User: The target is ribosomal silencing factor RsfS from an unclassified Candidatus Omnitrophota bacterium: MAAKKKVTLGKTITGKEKALKILSFALGKKAQDPIIIDIRSLSHFCDYFILCSGTSQRHARAIYEEVIKSSKKNKIGIHHCENDSSSSWLLVDYYDIIMHIFTEESREFYGIERLWREAKRIRIPKKVLGNTEFNS
The starting design is a 69-residue minibinder: QPVSKETLVYFLLMMVKPLSPEEKGRLPRYELEQYKDKMPEWARKMYEEHKDEVDRIANEILREREARR

Here is the predicted structure of the unmutated complex.
């Protein structure tokens, strides 16, 4: 167990820790190019958003389905989900966090990262990025 | 290639600046139009074409999220 967090142990997590855990679900399905953006000072709507890519629309959907499944299993509340297959842009609303899953082409086209260039990025620890990389 | 109106709303709501506690009291509708010049062209075109529906969806999402507080 990591050092004590702001949240109650073994129950609810929030903020950066919550974002990293959600991202870990996507990385378990081989999500590419993950970033977490801290928008607390720039937006009224939410505190963080997570971006990642699938290598295809099918892969992006597989990531999306895994993220939802794992979030429910881990009792992380989901407010709303959008599965817009026509745009290759999927999102999951966790209230304080919005996760965005794109194909690489859609991510570049919609340019969501460029709109928040000034926002801080959250460092993603090596253990979250996948500590078994030498095996695959 | 057009996104759903709900996806557009999520994208646009992330652009809304933080409000002071006094302004947040009872939440009125947002004026997403205030951010029109910051929208990428794809978003601005969709917003202008579907303004009333996009604004309605935005207010519904905000009400639902505030009710959680």
């Amino acid at each position: 167990m990591a050092a004590k967090k702001k949240v109650t142990l073994g129950k609810t997590i929030t903020g950066k820790e919550k974002a990293l855990k959600i991202l870990s679900f996507a990385l378990g399905k081989k999500a590419q190019d993950p970033i977490i953006i801290d928008i607390r000072s720039l937006s009224h709507f939410c505190d963080y958003f997570i971006l990642c890519s699938g290598t295809s629309q099918r892969h992006a959907r597989a990531i999306y389905e895994e993220v939802i499944k794992s979030s429910k299993k881990n009792k992380i509340g989901i407010h709303h989900c959008e599965n817009d297959s026509s745009s290759s842009w999927l999102l999951v609303d966790y209230y304080d966090i919005i996760m965005h899953i794109f194909t690489e082409e859609s991510r570049e086209f919609y340019g969501i990262e460029r709109l928040w260039r000034e926002a801080k990025r959250i460092r993603i620890p090596k253990k979250v990025l996948g500590n078994t990389e030498f095996n695959s | 290639q057009p996104v759903s109106k709900e996806t557009l709303v999520y994208f646009l709501l992330m652009m809304v600046k933080p409000l002071s506690p006094e302004e947040k009291g009872r939440l009125p509708r947002y004026e997403l139009e205030q951010y029109k010049d910051k929208m990428p062209e794809w978003a601005r075109k969709m917003y202008e074409e579907h303004k009333d529906e996009v604004d309605r969806i935005a207010n519904e999402i905000l009400r639902e999220r505030e009710a959680r507080r």
How does it sit?

Reply: Every structure and outcome here is computed, and none is measured. The binder's first helix lays Y10, F11 and M14 across a largely hydrophobic target surface that includes F45, F49, W89, L91 and W116. From its third helix, W42 meets target W89, F109 and Y110, while R65 forms a salt bridge with target D93.

User: With that as parent, what do binder mutations S4E, M14V and L62A do together?

Reply: They bring a predicted loss. E4 replaces a hydrogen bond to target E82 with a like charge, V14 reaches less of the pocket around target F49, and A62 lets go of target F45. Any of these could contribute.

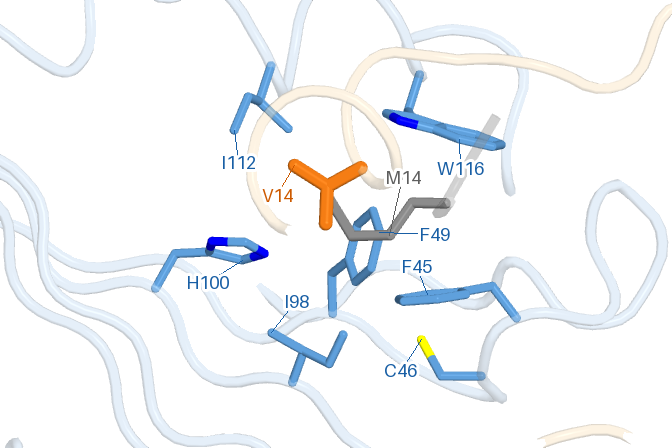
M14V near target F49, I112 and W116, with the old side chain gray, the new one orange and target residues blue. Dashes in these pictures mark polar contacts in a single prediction; the description keeps to bonds found in a majority of the models.

User: And P18Y, W42L and R68F?

Reply: Predicted affinity is far lower. The original residues touch the target's S41 to S43 loop, its aromatic patch at W89, and its Y95, respectively. The mutant cannot be placed reliably, so its contacts offer no explanation.

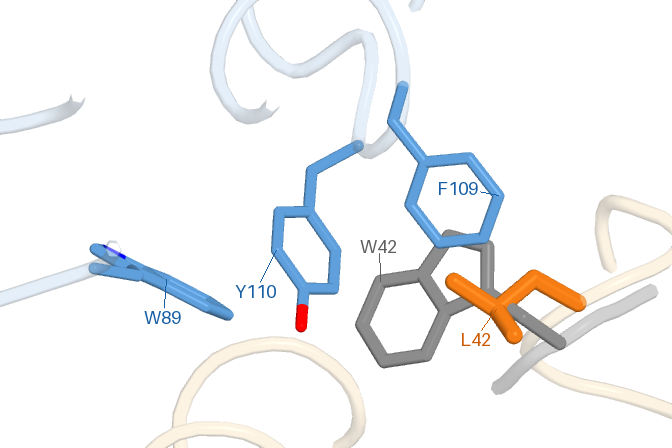
W42L beside target W89, F109 and Y110.

User: What about S4P?

Reply: The prediction is about the same. Proline gives up hydrogen bonds to target E82 and D84 and rests against D84, suggesting those bonds are dispensable.

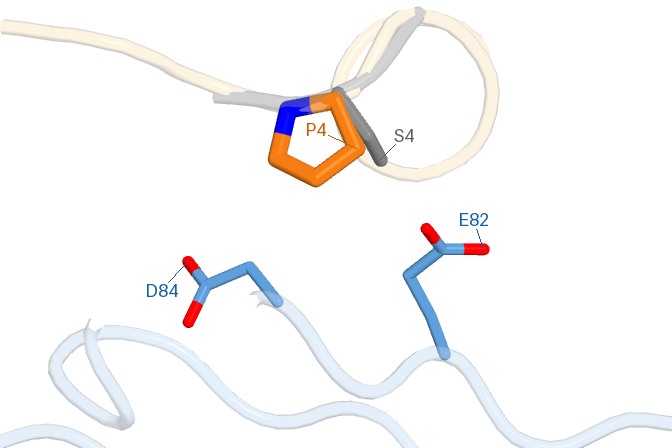
S4P beside target E82 and D84.

User: What does M14Y do?

Reply: The modelled interaction holds steady. Tyrosine keeps target F49 and W116 but loses H100 and I112, so another large, mostly nonpolar side chain seems acceptable.

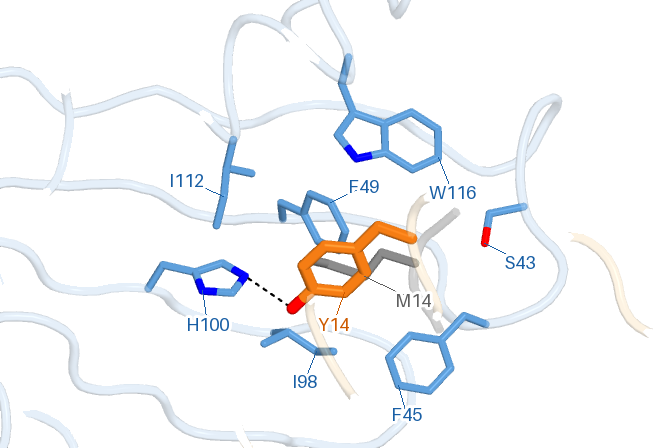
M14Y among target F49, H100, I112 and W116.

User: And E6Y?

Reply: This mutant is predicted to bind more tightly and becomes the parent. Glutamate sits near the negative charge of target E82, whereas tyrosine lies against both E82 and H80. Relief of repulsion and the added ring contact probably help.

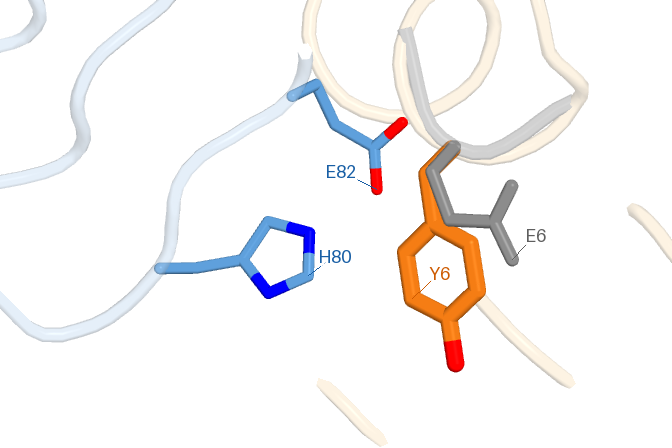
E6Y beside target H80 and E82.

User: How does R65I fare?

Reply: Predicted affinity hardly moves. Isoleucine keeps target F45 but loses Y95 and the salt bridge to D93. A new bridge from binder R69 to target D47 may compensate.

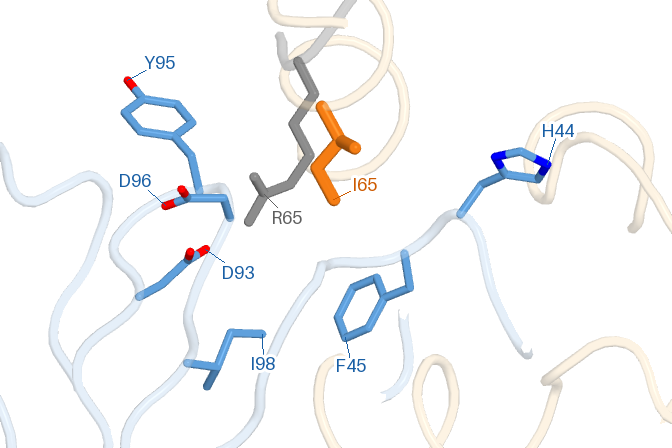
R65I near target F45, D93 and Y95.

User: What about Y6N, F11E and L13N?

Reply: The modelled interface deteriorates. N6 hydrogen-bonds to target E82 but loses H80, E11 loses target L115 and puts a charge against W89 and I112, and N13 stays on target F45. Polar groups likely suit these hydrophobic surfaces poorly, though no mutation is isolated.

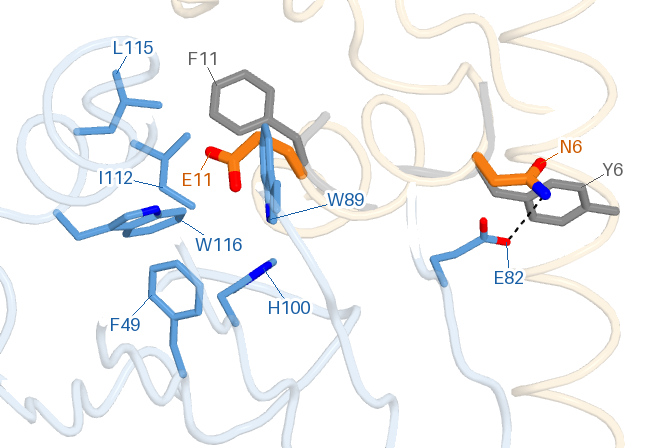
F11E and Y6N near target E82, W89, I112 and L115.

User: And Y10S?

Reply: The modelled interaction gets weaker. Tyrosine spans target F45, H80, L91 and I98 and hydrogen-bonds to D93, while serine reaches only F45. Binder Y6 picks up target L91 and D93, apparently without making up for the missing ring.

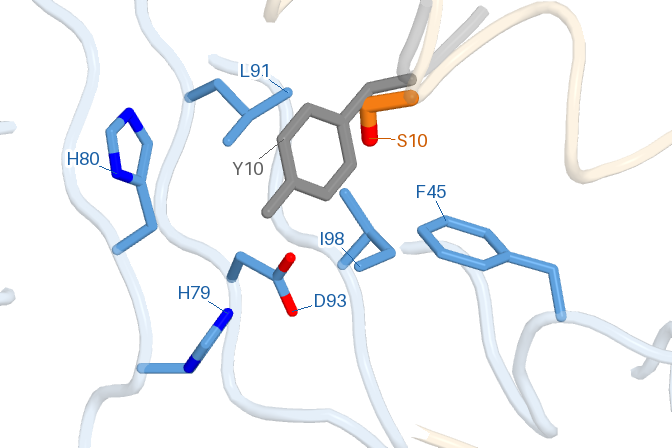
Y10S among target F45, L91, D93 and I98.

User: What does V3I do?

Reply: It leaves predicted affinity about level. Both side chains touch target W89 and Y110, so the extra carbon seems to add little.

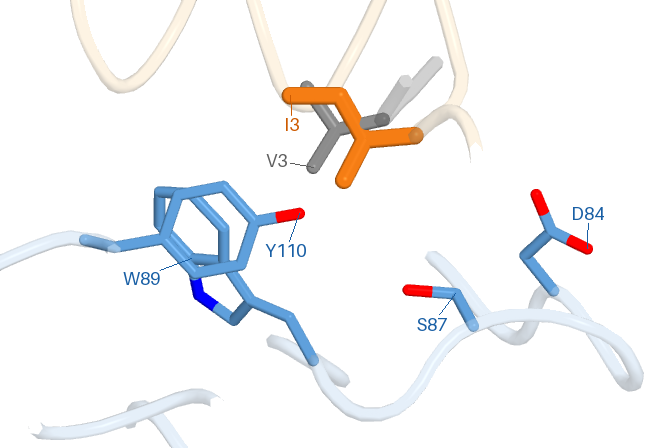
V3I beside target W89 and Y110.

User: How about Y30N, R65E and R68Q?

Reply: The predicted loss is large. E65 keeps target F45 but loses D93 and Y95, Q68 only grazes target H79 and Y95, and position 30 has no lasting contact before or after. Since R65I is tolerated, the missing salt bridge alone is an unlikely cause. An acid near target D93, or removing both arginines, may matter more.

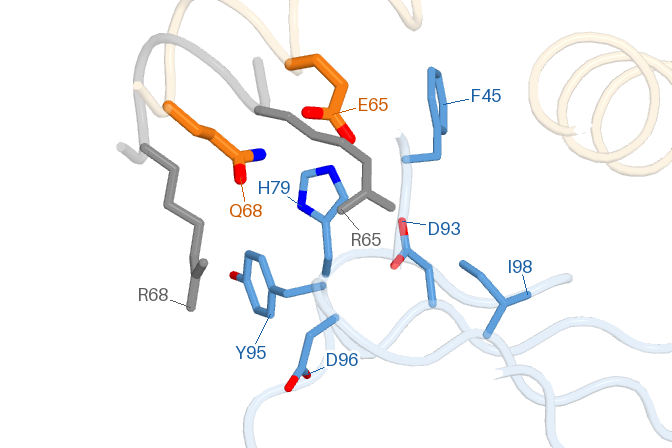
R65E and R68Q near target F45, D93 and Y95.

User: And V3L, P18K and P40V?

Reply: This mutant is predicted to bind far more weakly. L3 keeps target W89 and Y110, but K18 loses target H44 and V40 only brushes target L115. The binder shifts, and its W42 leaves target W89 and F109. Replacing two prolines may loosen the loops, but the cause is unresolved.

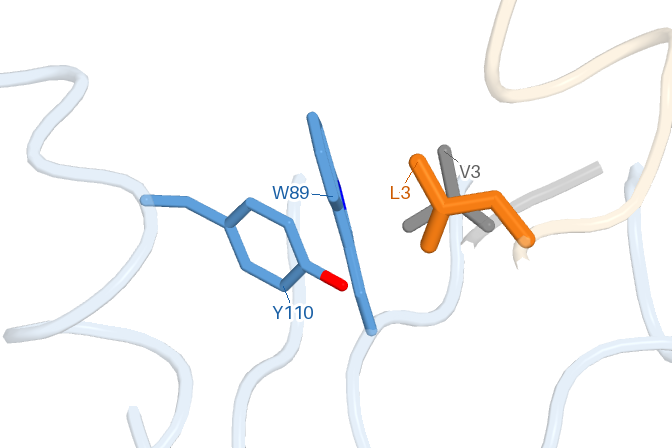
V3L beside target W89 and Y110.

User: What happens with Y10E?

Reply: Predicted affinity is lower. Glutamate loses target F45, H80 and I98 and brings a negative charge to D93, where tyrosine makes a hydrogen bond. As with serine, lost packing probably hurts, here with repulsion added.

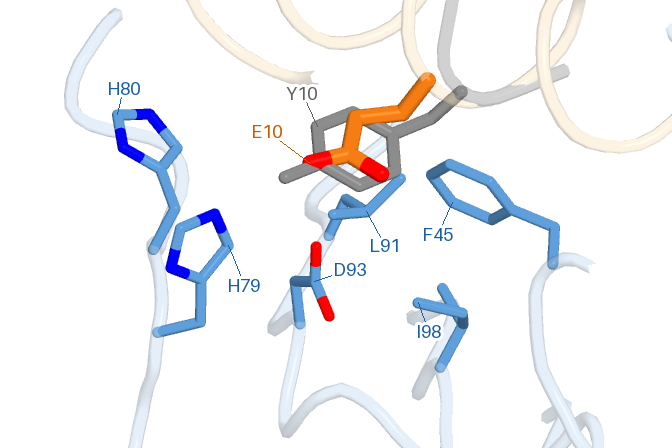
Y10E among target F45, L91, D93 and I98.

User: And T7H?

Reply: There is no clear predicted change. Histidine keeps target W89, hydrogen-bonds to its backbone and adds E82 and D84, but loses L91. Binder W42 also leaves target W89, so the changes may cancel.

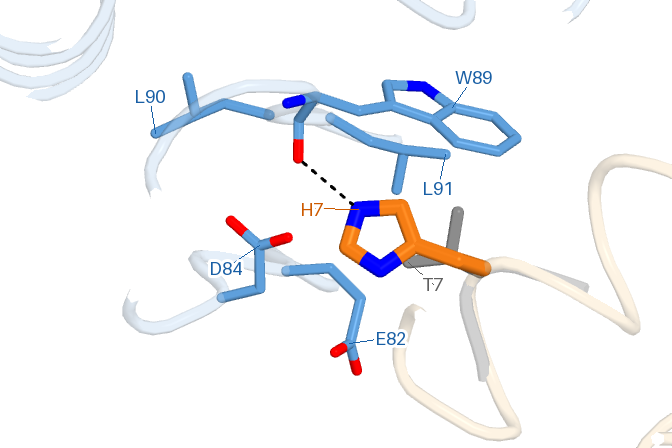
T7H near target E82, D84, W89 and L91.

User: What about Y10H, P18A and E64M?

Reply: The modelled interface improves greatly, and this mutant becomes the parent. H10 keeps target F45, L91 and I98 but gives up H80 and D93. A18 trades contact with target H44 for a backbone hydrogen bond to S43. M64 stays against target H79, losing that hydrogen bond but making one through its backbone to target Y95. The binder shifts, its Y6 reaching target L91 and D93 and its M14 reaching target I112. No single mutation can take the credit.

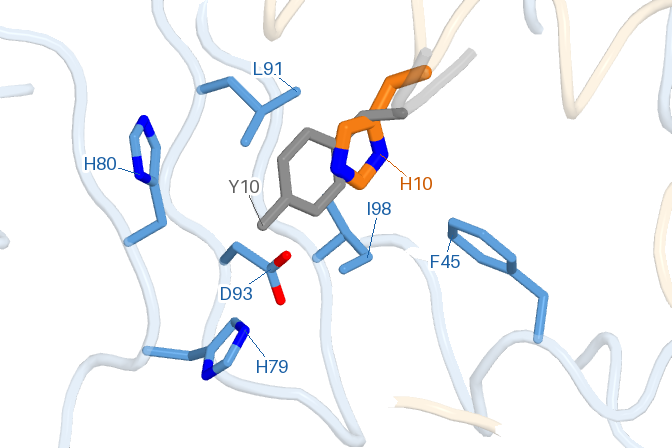
Y10H among target F45, L91, D93 and I98.

User: What does M14E do?

Reply: The modelled interaction gets much weaker. Glutamate keeps target F49 and W116 and hydrogen-bonds to H100, but loses I112. Binder L19 and R68 also lose contacts around target F45. Burying a charge in this hydrophobic pocket probably costs more than a hydrogen bond repays.

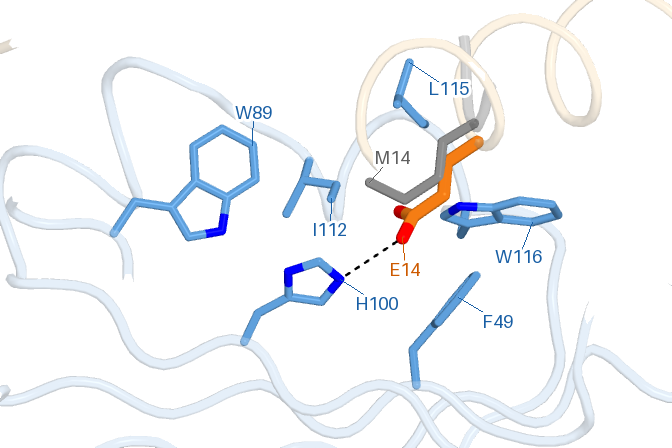
M14E among target F49, H100, I112 and W116.

User: And H10Y?

Reply: Predicted affinity is essentially unchanged, so the parent keeps H10. Tyrosine regains target H80 and D93, while binder Y6 loses target L91 and D93. Either ring serves, which suggests the earlier predicted gain owes more to P18A, M64 replacing E64, or both.

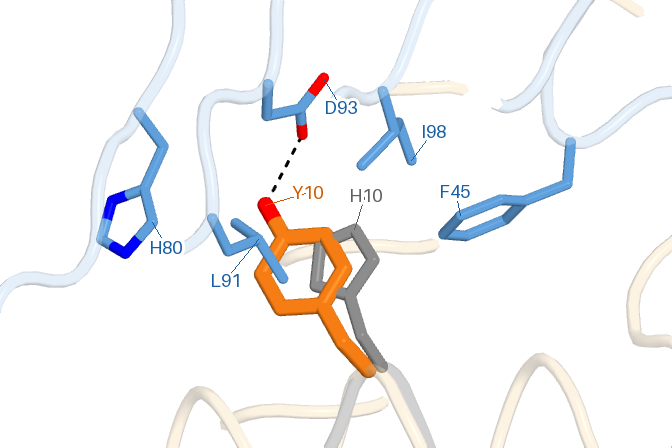
H10Y among target F45, H80, L91 and D93.

User: Which design is best overall?

Reply: The one carrying E6Y, Y10H, P18A and E64M, which is predicted to bind far more tightly than the start, with a confidently modelled interface: QPVSKYTLVHFLLMMVKALSPEEKGRLPRYELEQYKDKMPEWARKMYEEHKDEVDRIANEILRMREARR

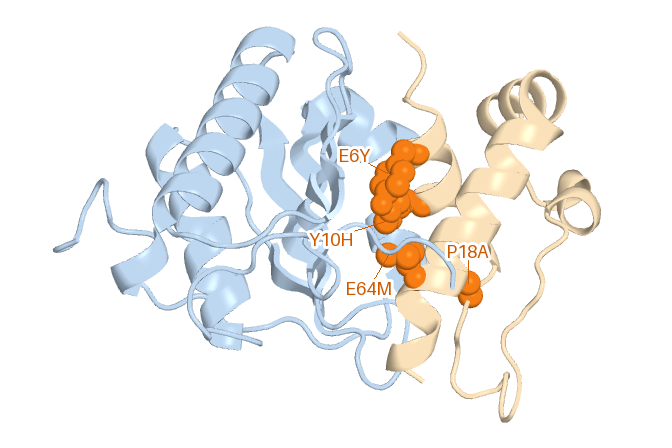
The final complex, with the target pale blue, the binder pale orange and side chains that differ from the start as orange spheres.

User: What does this target want from a binder?

Reply: The predictions favor a first helix that covers the target's hydrophobic face with sizeable, uncharged side chains. That means tyrosine at binder position 6 beside target H80 and E82, histidine or tyrosine at 10 over target F45, L91 and I98, and methionine or tyrosine at 14 against target F49 and W116.

They also favor keeping binder F11, L13, W42 and R68 and pairing A18 with M64, though that evidence comes only from combined mutations. Position 65 accepts arginine or isoleucine against target F45, and positions 3, 4 and 7 tolerate the single changes tried.

The predictions disfavor shrinking position 10 to serine and, most consistently, placing glutamate in the hydrophobic pocket or close to target E82 and D93.